# An antibody Fv around the histidine loop of Q58428

The target, UniProt Q58428, shows a single histidine, set in a loop beside a lysine, and the starting antibody surrounds it with aspartates and aromatic rings. Nothing here is measured in a lab: structures and outcomes alike are computed.

Target: SGGKDINYIEVNYEIKKGSLFPPGFVDCNENISYNDEVVLIKDDTFLGIGRALMSGFEMKKAKHGALVNIRNVKS

Starting Fv: VH: QITLKESGPTLVKPTQTLTLTCSFSGFSLTTSGMGVGWIRQPPGKALEWLALIDWDDDKYHTTSLKTRLTISKDTSKNQVVLTMTNMDPVDTATYYCARGEDIVATIYYFDYWGQGTTVTVSS VL: ELVLTQPPSVSAAPGQKVTISCSGSSSNIGNNYVSWYQQLPGTAPKLLIYENNKRPSGIPDRFSGSKSGTSATLGITGLQTGDEADYYCGTWDSYLSVYVFGGGTELTVL

Predicted structure:
Amino acid sequence: SGGKDINYIEVNYEIKKGSLFPPGFVDCNENISYNDEVVLIKDDTFLGIGRALMSGFEMKKAKHGALVNIRNVKS
Amino acid sequence: QITLKESGPTLVKPTQTLTLTCSFSGFSLTTSGMGVGWIRQPPGKALEWLALIDWDDDKYHTTSLKTRLTISKDTSKNQVVLTMTNMDPVDTATYYCARGEDIVATIYYFDYWGQGTTVTVSS
Amino acid sequence: ELVLTQPPSVSAAPGQKVTISCSGSSSNIGNNYVSWYQQLPGTAPKLLIYENNKRPSGIPDRFSGSKSGTSATLGITGLQTGDEADYYCGTWDSYLSVYVFGGGTELTVL
Repeated sequence: SGGKDINYIEVNYEIKKGSLFPPGFVDCNENISYNDEVVLIKDDTFLGIGRALMSGFEMKKAKHGALVNIRNVKS
Repeated sequence: QITLKESGPTLVKPTQTLTLTCSFSGFSLTTSGMGVGWIRQPPGKALEWLALIDWDDDKYHTTSLKTRLTISKDTSKNQVVLTMTNMDPVDTATYYCARGEDIVATIYYFDYWGQGTTVTVSS
Repeated sequence: ELVLTQPPSVSAAPGQKVTISCSGSSSNIGNNYVSWYQQLPGTAPKLLIYENNKRPSGIPDRFSGSKSGTSATLGITGLQTGDEADYYCGTWDSYLSVYVFGGGTELTVL
């Protein structure tokens, strides 16, 4: 219950504001819903905050289009 | 030189199934990032994207027509086939096929288009 | 109820400048690349702008594209009578997992 309650998205690169596309995506909480606030992480390290552009279930299957609108990046 | 050409019947009766073939040359649908899409345009109206099939055999269909559309490819023949069931007079339109290119895992812009084929649905 | 909204028509005199807007949402224009297409009377559409602001070979630099927030804009300077056409924006919608076109804008050169 603990880990599944966090709307996390795991990425493979150091992010910047903009869009997360499929090549940068690693994994996510599949229970994320469209327009949810999400936390972007890499190697268990917090990187920033974004908004989901599709469900987490769909993110895991997506090959095209932006997955997340990255709104804030930790500096 | 990249070309695409639509072929199929120009007249169909209501309830019939329309089958259109896009024959293309100058590129291969085995090349990563390539796709072929179908777009229609009723007389005097806007473009409507219908479907696309990519090099990886993923298929996408406009939501409103998903149950009526089937798209497939034969990469050895450089052909893509669109099938649309249960045709109705409102489906009267010019149908285009177009090459889509996906450069950065975001979706297609249609850089080469066929001349279009006009399909009339009438009894 | 179009996903992407464009003005139905615009007009200007030869030599003038026009802009054509395309309004969408975060799942399409806001986070995905926008393309513009020109359709001359009686012809198939032709790609005019891709990746928001890039021109294919053969498209003169008087055609330009830009994007801000959830809105994209096509600019045309030095208008010519040969520019009379319908113009469409297009992009992917991440939520719907489909490509969408705007409703089109008829440009008249007076």

Numbering is sequential along each chain, with no antibody scheme applied. H: and L: mark the binder's heavy and light chains, while unprefixed residues, such as His64 and Lys63, belong to the target. Each step is made on, and compared with, the best design so far, the incumbent.

## CDR-H3 and the acidic patch

Step 1. Basically, H:p.Thr106Trp leaves predicted binding about where it is. In CDR-H3, the threonine rests against Phe21, whereas tryptophan lies on Pro23 and makes backbone hydrogen bonds to His64 and Gly65. H:Ile107 takes over Phe21, but H:Asp102 loses its hydrogen bond to His64. Gains and losses seem to cancel, and the starting design stays.

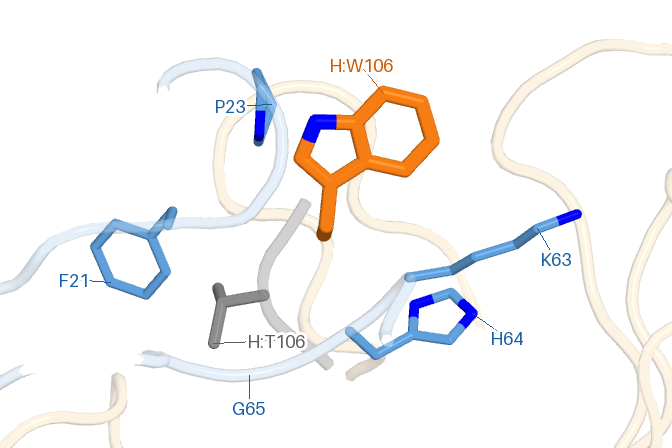
H:p.Thr106Trp near Phe21, Pro23, His64 and Gly65, with the old side chain gray, the new one orange and target residues blue. These views use one predicted model apiece and draw its polar contacts as dashes; only those that persist from model to model count as bonds in the text.

Step 2. Following H:p.Asp56Ala/H:p.Asp102Gln/L:p.Ser27Ala, the complex shows severely impaired predicted binding. In the incumbent, H:Asp56 of CDR-H2 forms a salt bridge with Lys63, H:Asp102 hydrogen-bonds to His64, and L:Ser27 of CDR-L1 grazes Tyr34 and Leu53. The variant cannot be placed reliably and is dropped. I suspect the lost carboxylates, though no replacement is isolated.

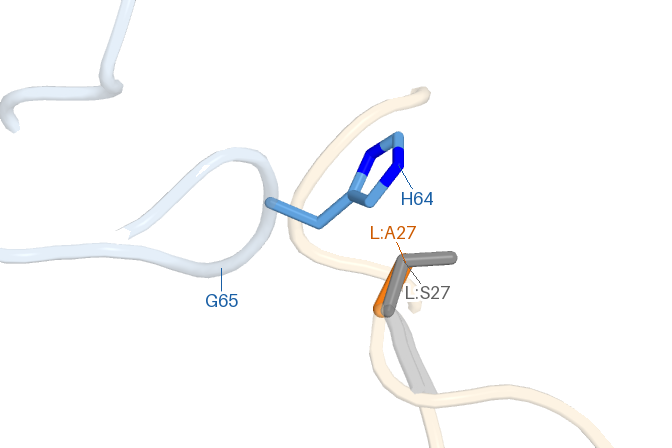
L:p.Ser27Ala with His64 and Gly65, the old binder superposed on the new pose.

Step 3. Should the binder carry H:p.Val104Trp/H:p.Ala105Phe, its affinity is expected to fall sharply. In CDR-H3, H:Val104 has no stable partner and H:Ala105 sits against Pro23. The larger rings may be hard to accommodate, but without a trustworthy pose there are no contacts to show why. The pair is discarded.

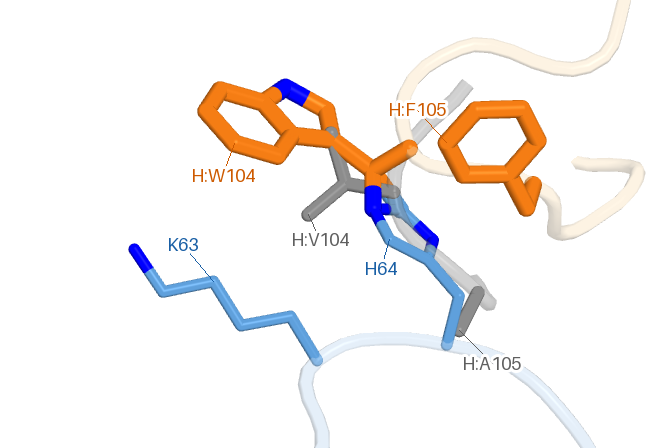
H:p.Val104Trp/H:p.Ala105Phe with Lys63 and His64, the old binder superposed on the new pose.

Step 4. In the H:p.Val104Tyr/H:p.Ala105Trp variant, the binder's modelled hold on the target is stronger. H:Trp105 keeps the alanine's contact with Pro23 and adds a main-chain hydrogen bond with Gly65. H:Tyr104 just brushes Pro23, and H:Tyr60 gains a hydrogen bond to His64. Aromatic faces suit proline rings, which may help here, and bulk alone evidently cannot explain step 3. This variant becomes the incumbent.

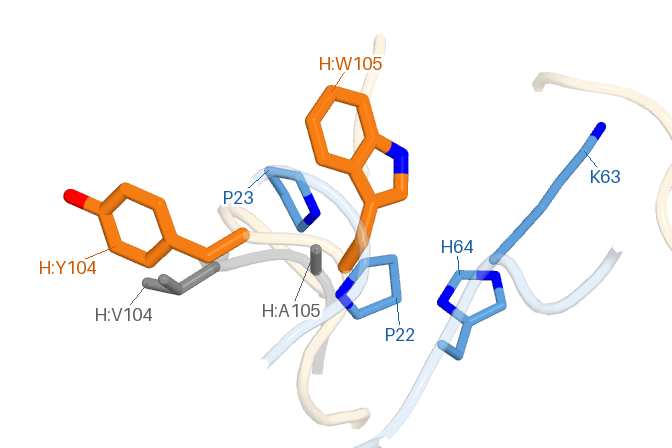
H:p.Val104Tyr/H:p.Ala105Trp with Pro22, Pro23, Lys63 and His64.

## The CDR-H2 and CDR-L1 flanks

Step 5. When H:p.Asp56Tyr/H:p.Tyr60Leu/L:p.Asn31Phe is applied, binding is predicted to weaken. H:Tyr56 merely leans on Lys63, and H:Asp58 also loses its salt bridge there. H:Leu60 touches His64 without the tyrosine's hydrogen bond. L:Phe31 still meets Leu53 and Asn69 and reaches Gly18, but lacks the asparagine's side-chain bond to Ser19. New contacts elsewhere apparently fail to repay these polar losses, so the incumbent stands.

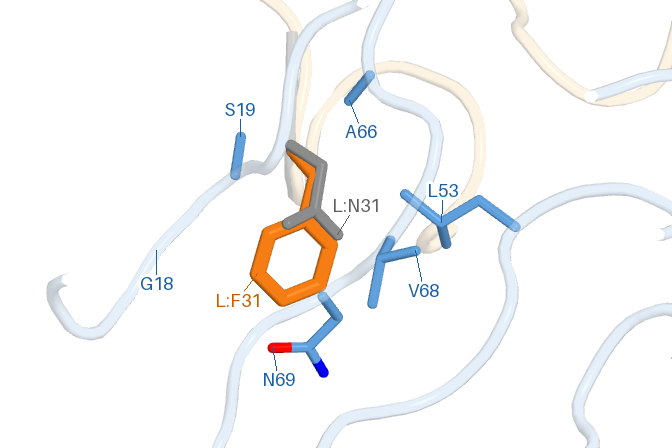
L:p.Asn31Phe among Gly18, Ser19, Leu53 and Asn69.

## The CDR-H3 tip beside Phe21

Step 6. Basically, H:p.Ile103Ser/H:p.Thr106Ala/H:p.Ile107Thr pushes predicted binding upward. H:Ala106 keeps the threonine's contact with Phe21 and gains a main-chain hydrogen bond with Gly65, while H:Trp55 settles against His64. Positions H:103 and H:107 have no lasting target contact before or after. Smaller side chains may let the loop sit closer, but the credit belongs to the set, and all three are carried forward.

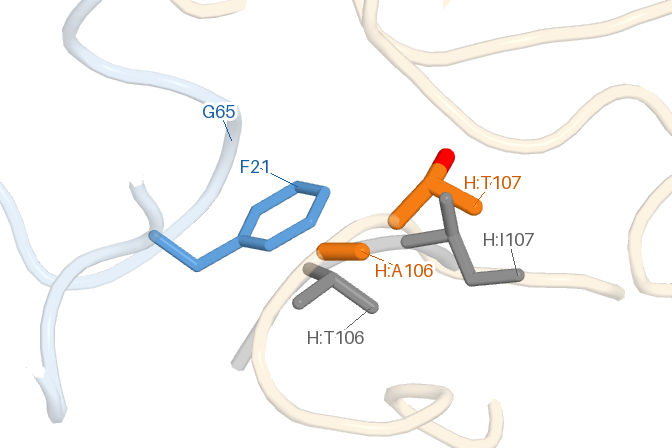
H:p.Thr106Ala/H:p.Ile107Thr with Phe21 and Gly65.

Step 7. Following H:p.Ser103Ile/H:p.Tyr104Gly, the complex shows impaired computed binding. Neither outgoing residue steadily engages the target; the restored isoleucine does not either, and glycine only skims Pro23. The contacts do not explain the loss, although glycine could loosen the loop. Serine and tyrosine stay.

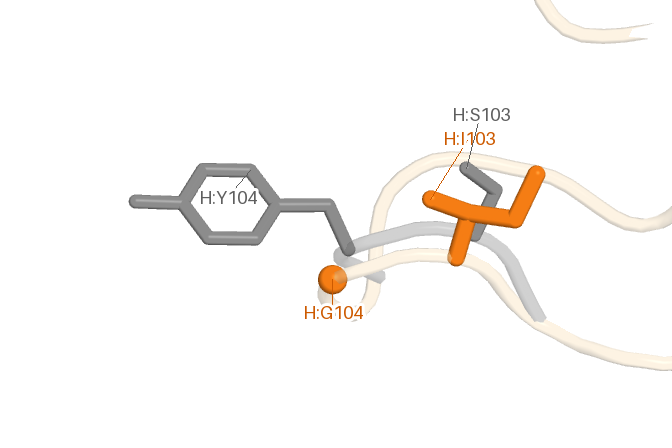
H:p.Ser103Ile/H:p.Tyr104Gly, with no target residue near enough to draw.

## Around Lys63 and His64

Step 8. Should the binder carry H:p.Asp102Tyr, its predicted affinity will hold roughly steady. Tyrosine still lies against His64, but exchanges the aspartate's hydrogen bond to that residue for one to the Lys63 backbone. H:Tyr108 loses its bond to His64, while L:Asn32 meets Gly65. A negative charge thus seems dispensable at H:102, but the incumbent keeps aspartate.

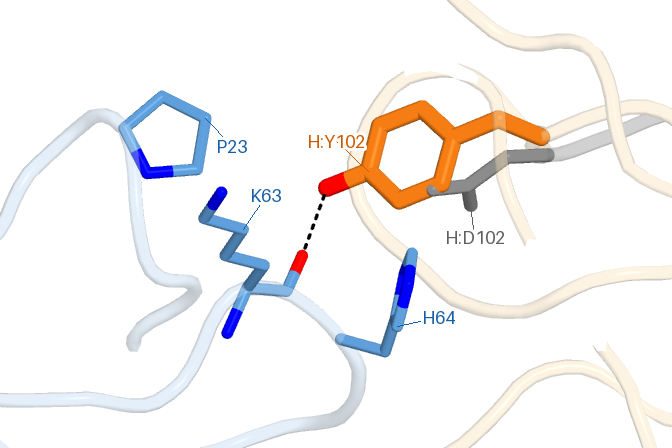
H:p.Asp102Tyr with Pro23, Lys63 and His64.

Step 9. In the H:p.Asp58Gln variant, the modelled hold is essentially unchanged. Glutamine preserves this CDR-H2 position's packing against Lys63 and gives up the salt bridge. With H:Asp56 still paired to the lysine, a neutral polar neighbour may be enough. The replacement is not retained.

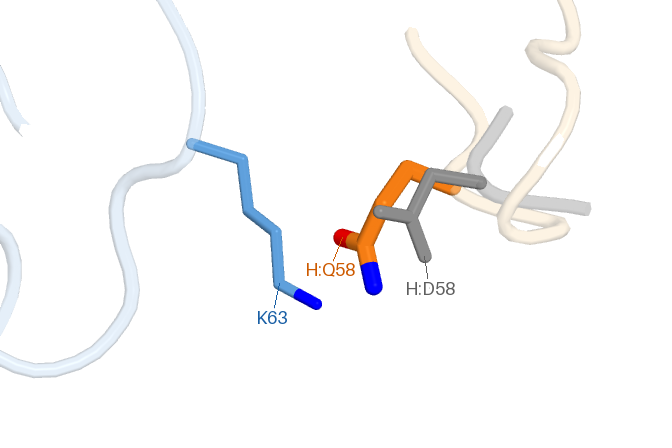
H:p.Asp58Gln beside Lys63.

Step 10. When H:p.Asp102Tyr/H:p.Ala106Leu/L:p.Ser97Arg is applied, the interaction is expected to weaken. H:Tyr102 maintains the contacts with His64, and H:Leu106 those with Phe21 and Gly65. In CDR-L3, arginine replaces an unengaged serine and forms a salt bridge with Glu58, but also approaches the positive Lys61, and L:Trp92 loses its packing on His64. Repulsion and lost packing may outweigh the new bridge, though the arginine is not tested alone. The set is dropped.

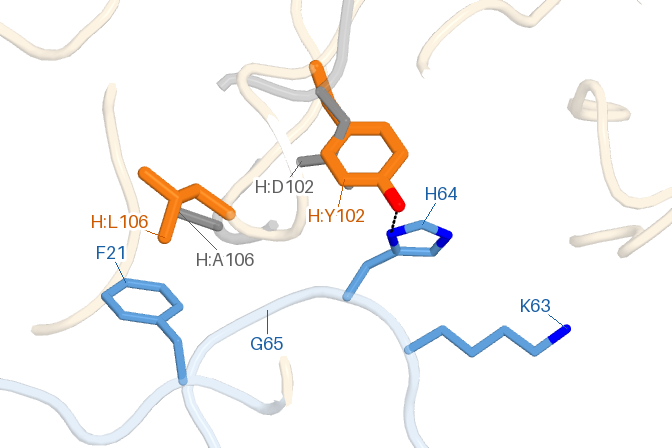
H:p.Asp102Tyr/H:p.Ala106Leu with Phe21, Lys63, His64 and Gly65.

## CDR-H3 from base to tip

Step 11. Basically, H:p.Gly100Glu pushes computed binding downward. Neither residue has a steady target contact, yet H:Ala106 loses its bond with Gly65, and H:Trp55 and L:Trp92 slip off His64, even as H:Trp105 reaches Pro22. My reading is that a charged side chain at the base disturbs how the loop sits. Glycine stays.

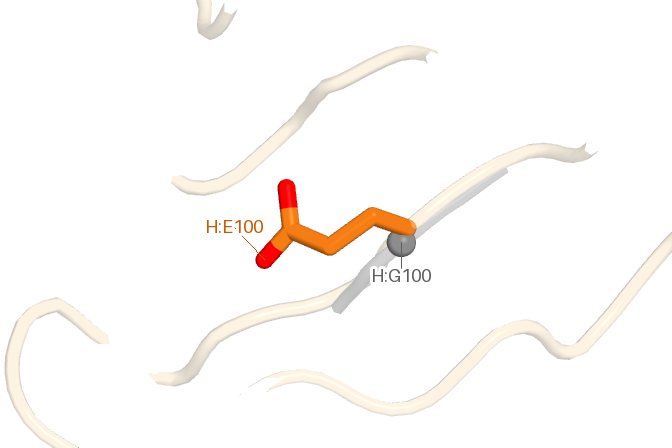
H:p.Gly100Glu, with no target residue near enough to draw.

Step 12. Following H:p.Glu101Ser/H:p.Ala106Leu, the complex shows improved predicted binding. Position H:101 remains without a stable partner, and leucine keeps the alanine's contacts with Phe21 and Gly65. Around them, H:Asp54 gains a salt bridge with Lys63, L:Tyr33 meets Phe21 and L:Asn32 meets Gly65, though H:Tyr108 loses its hydrogen bond to His64. Leucine offers Phe21 more hydrophobic surface, but it also appears in step 10, and its share cannot be separated from the serine's. Both enter the incumbent.

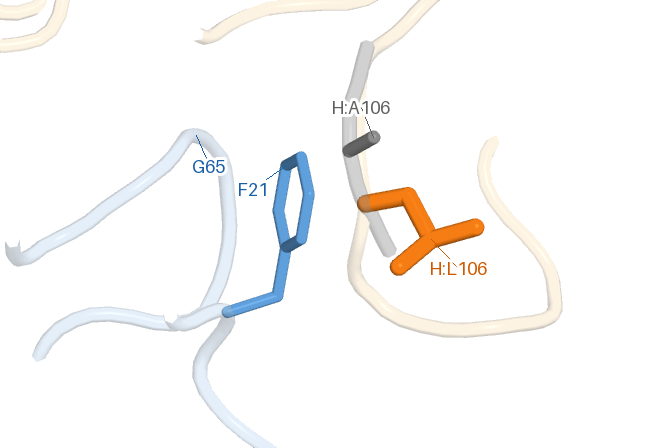
H:p.Ala106Leu with Phe21 and Gly65.

## Polar partners of Lys63, His64 and Ser19

Step 13. Should the binder carry H:p.Asp58Trp, its affinity is predicted to fall. The indole lies along Lys61 and Lys63 without the aspartate's salt bridge, and packing is lost elsewhere at His64, Gly65 and Phe21. Since glutamine sheds the same charge harmlessly in an earlier incumbent, bulk is the likelier problem. Aspartate is kept.

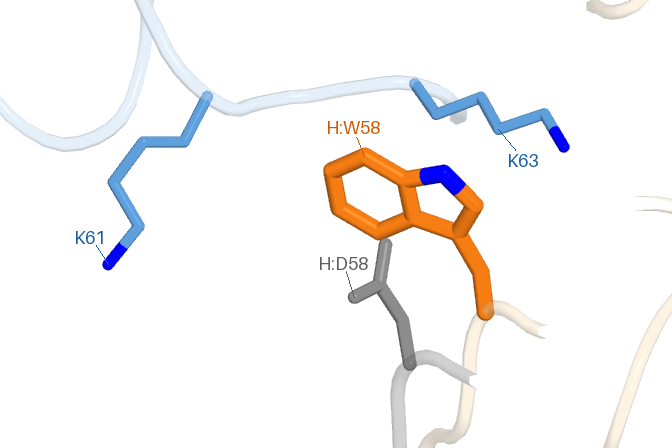
H:p.Asp58Trp with Lys61 and Lys63.

Step 14. In the H:p.Asp102Met/L:p.Asn31Ser variant, the computed hold is weaker. Methionine touches His64 but lacks the hydrogen bond to the target that aspartate or tyrosine supplies. L:Ser31 keeps only the backbone bond to Ser19, giving up the side-chain bond and the packing against Ser19, Leu53 and Asn69. H:Asp54 also loses its links to Lys63 and His64. Either replacement could be responsible, and neither is kept.

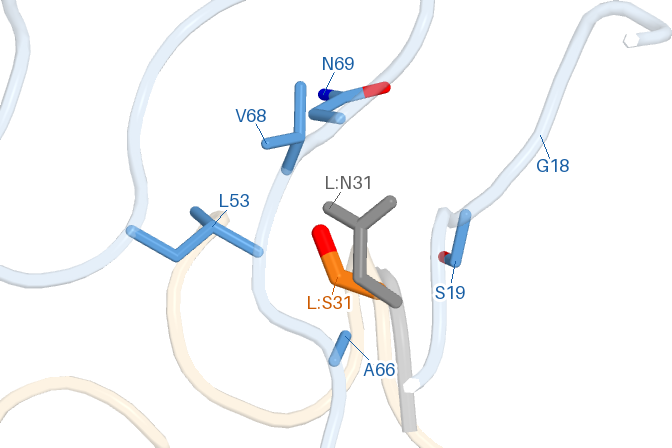
L:p.Asn31Ser among Ser19, Leu53, Ala66 and Asn69.

## The whole interface

The best design is the incumbent from step 12, which differs from the start by H:p.Glu101Ser/H:p.Ile103Ser/H:p.Val104Tyr/H:p.Ala105Trp/H:p.Thr106Leu/H:p.Ile107Thr, all in CDR-H3. It is predicted to bind far better than the start, with moderate confidence in the modelled interface.

Final Fv: VH: QITLKESGPTLVKPTQTLTLTCSFSGFSLTTSGMGVGWIRQPPGKALEWLALIDWDDDKYHTTSLKTRLTISKDTSKNQVVLTMTNMDPVDTATYYCARGSDSYWLTYYFDYWGQGTTVTVSS VL: ELVLTQPPSVSAAPGQKVTISCSGSSSNIGNNYVSWYQQLPGTAPKLLIYENNKRPSGIPDRFSGSKSGTSATLGITGLQTGDEADYYCGTWDSYLSVYVFGGGTELTVL

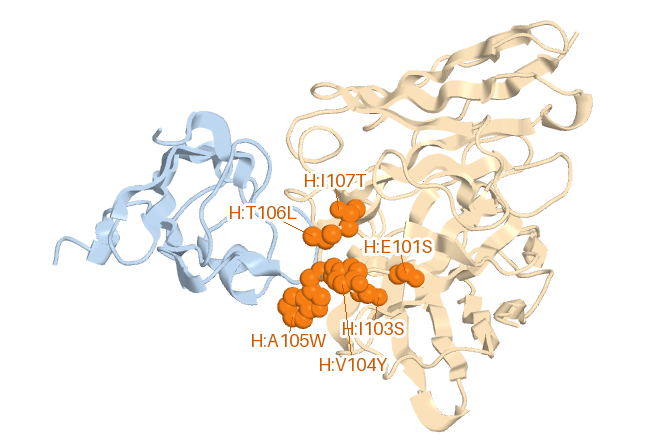
The final complex, with the target pale blue, the binder pale orange and side chains that differ from the start as orange spheres.

The predictions favor a binder that meets Lys63 with acids, here H:Asp54, H:Asp56 and H:Asp58, the last of which can be glutamine. They favor enclosing His64 with the rings of H:Trp55, H:Tyr60, H:Tyr108 and L:Trp92, alongside a hydrogen-bonding aspartate or tyrosine at H:102. The preferred CDR-H3 lays tryptophan at H:105 over Pro22 and Pro23, and a nonpolar residue at H:106 against Phe21, its backbone paired with Gly65. Small polar residues at H:101, H:103 and H:107 accompany the gains, and L:Asn31 covers Ser19, Leu53 and Asn69.

The predictions argue against glutamate at H:100 and tryptophan at H:58. On the less direct evidence of combined replacements, they also discourage stripping polar partners from Lys63, His64 and Ser19, placing arginine near Lys61, putting glycine at H:104, or pairing H:Trp104 with H:Phe105.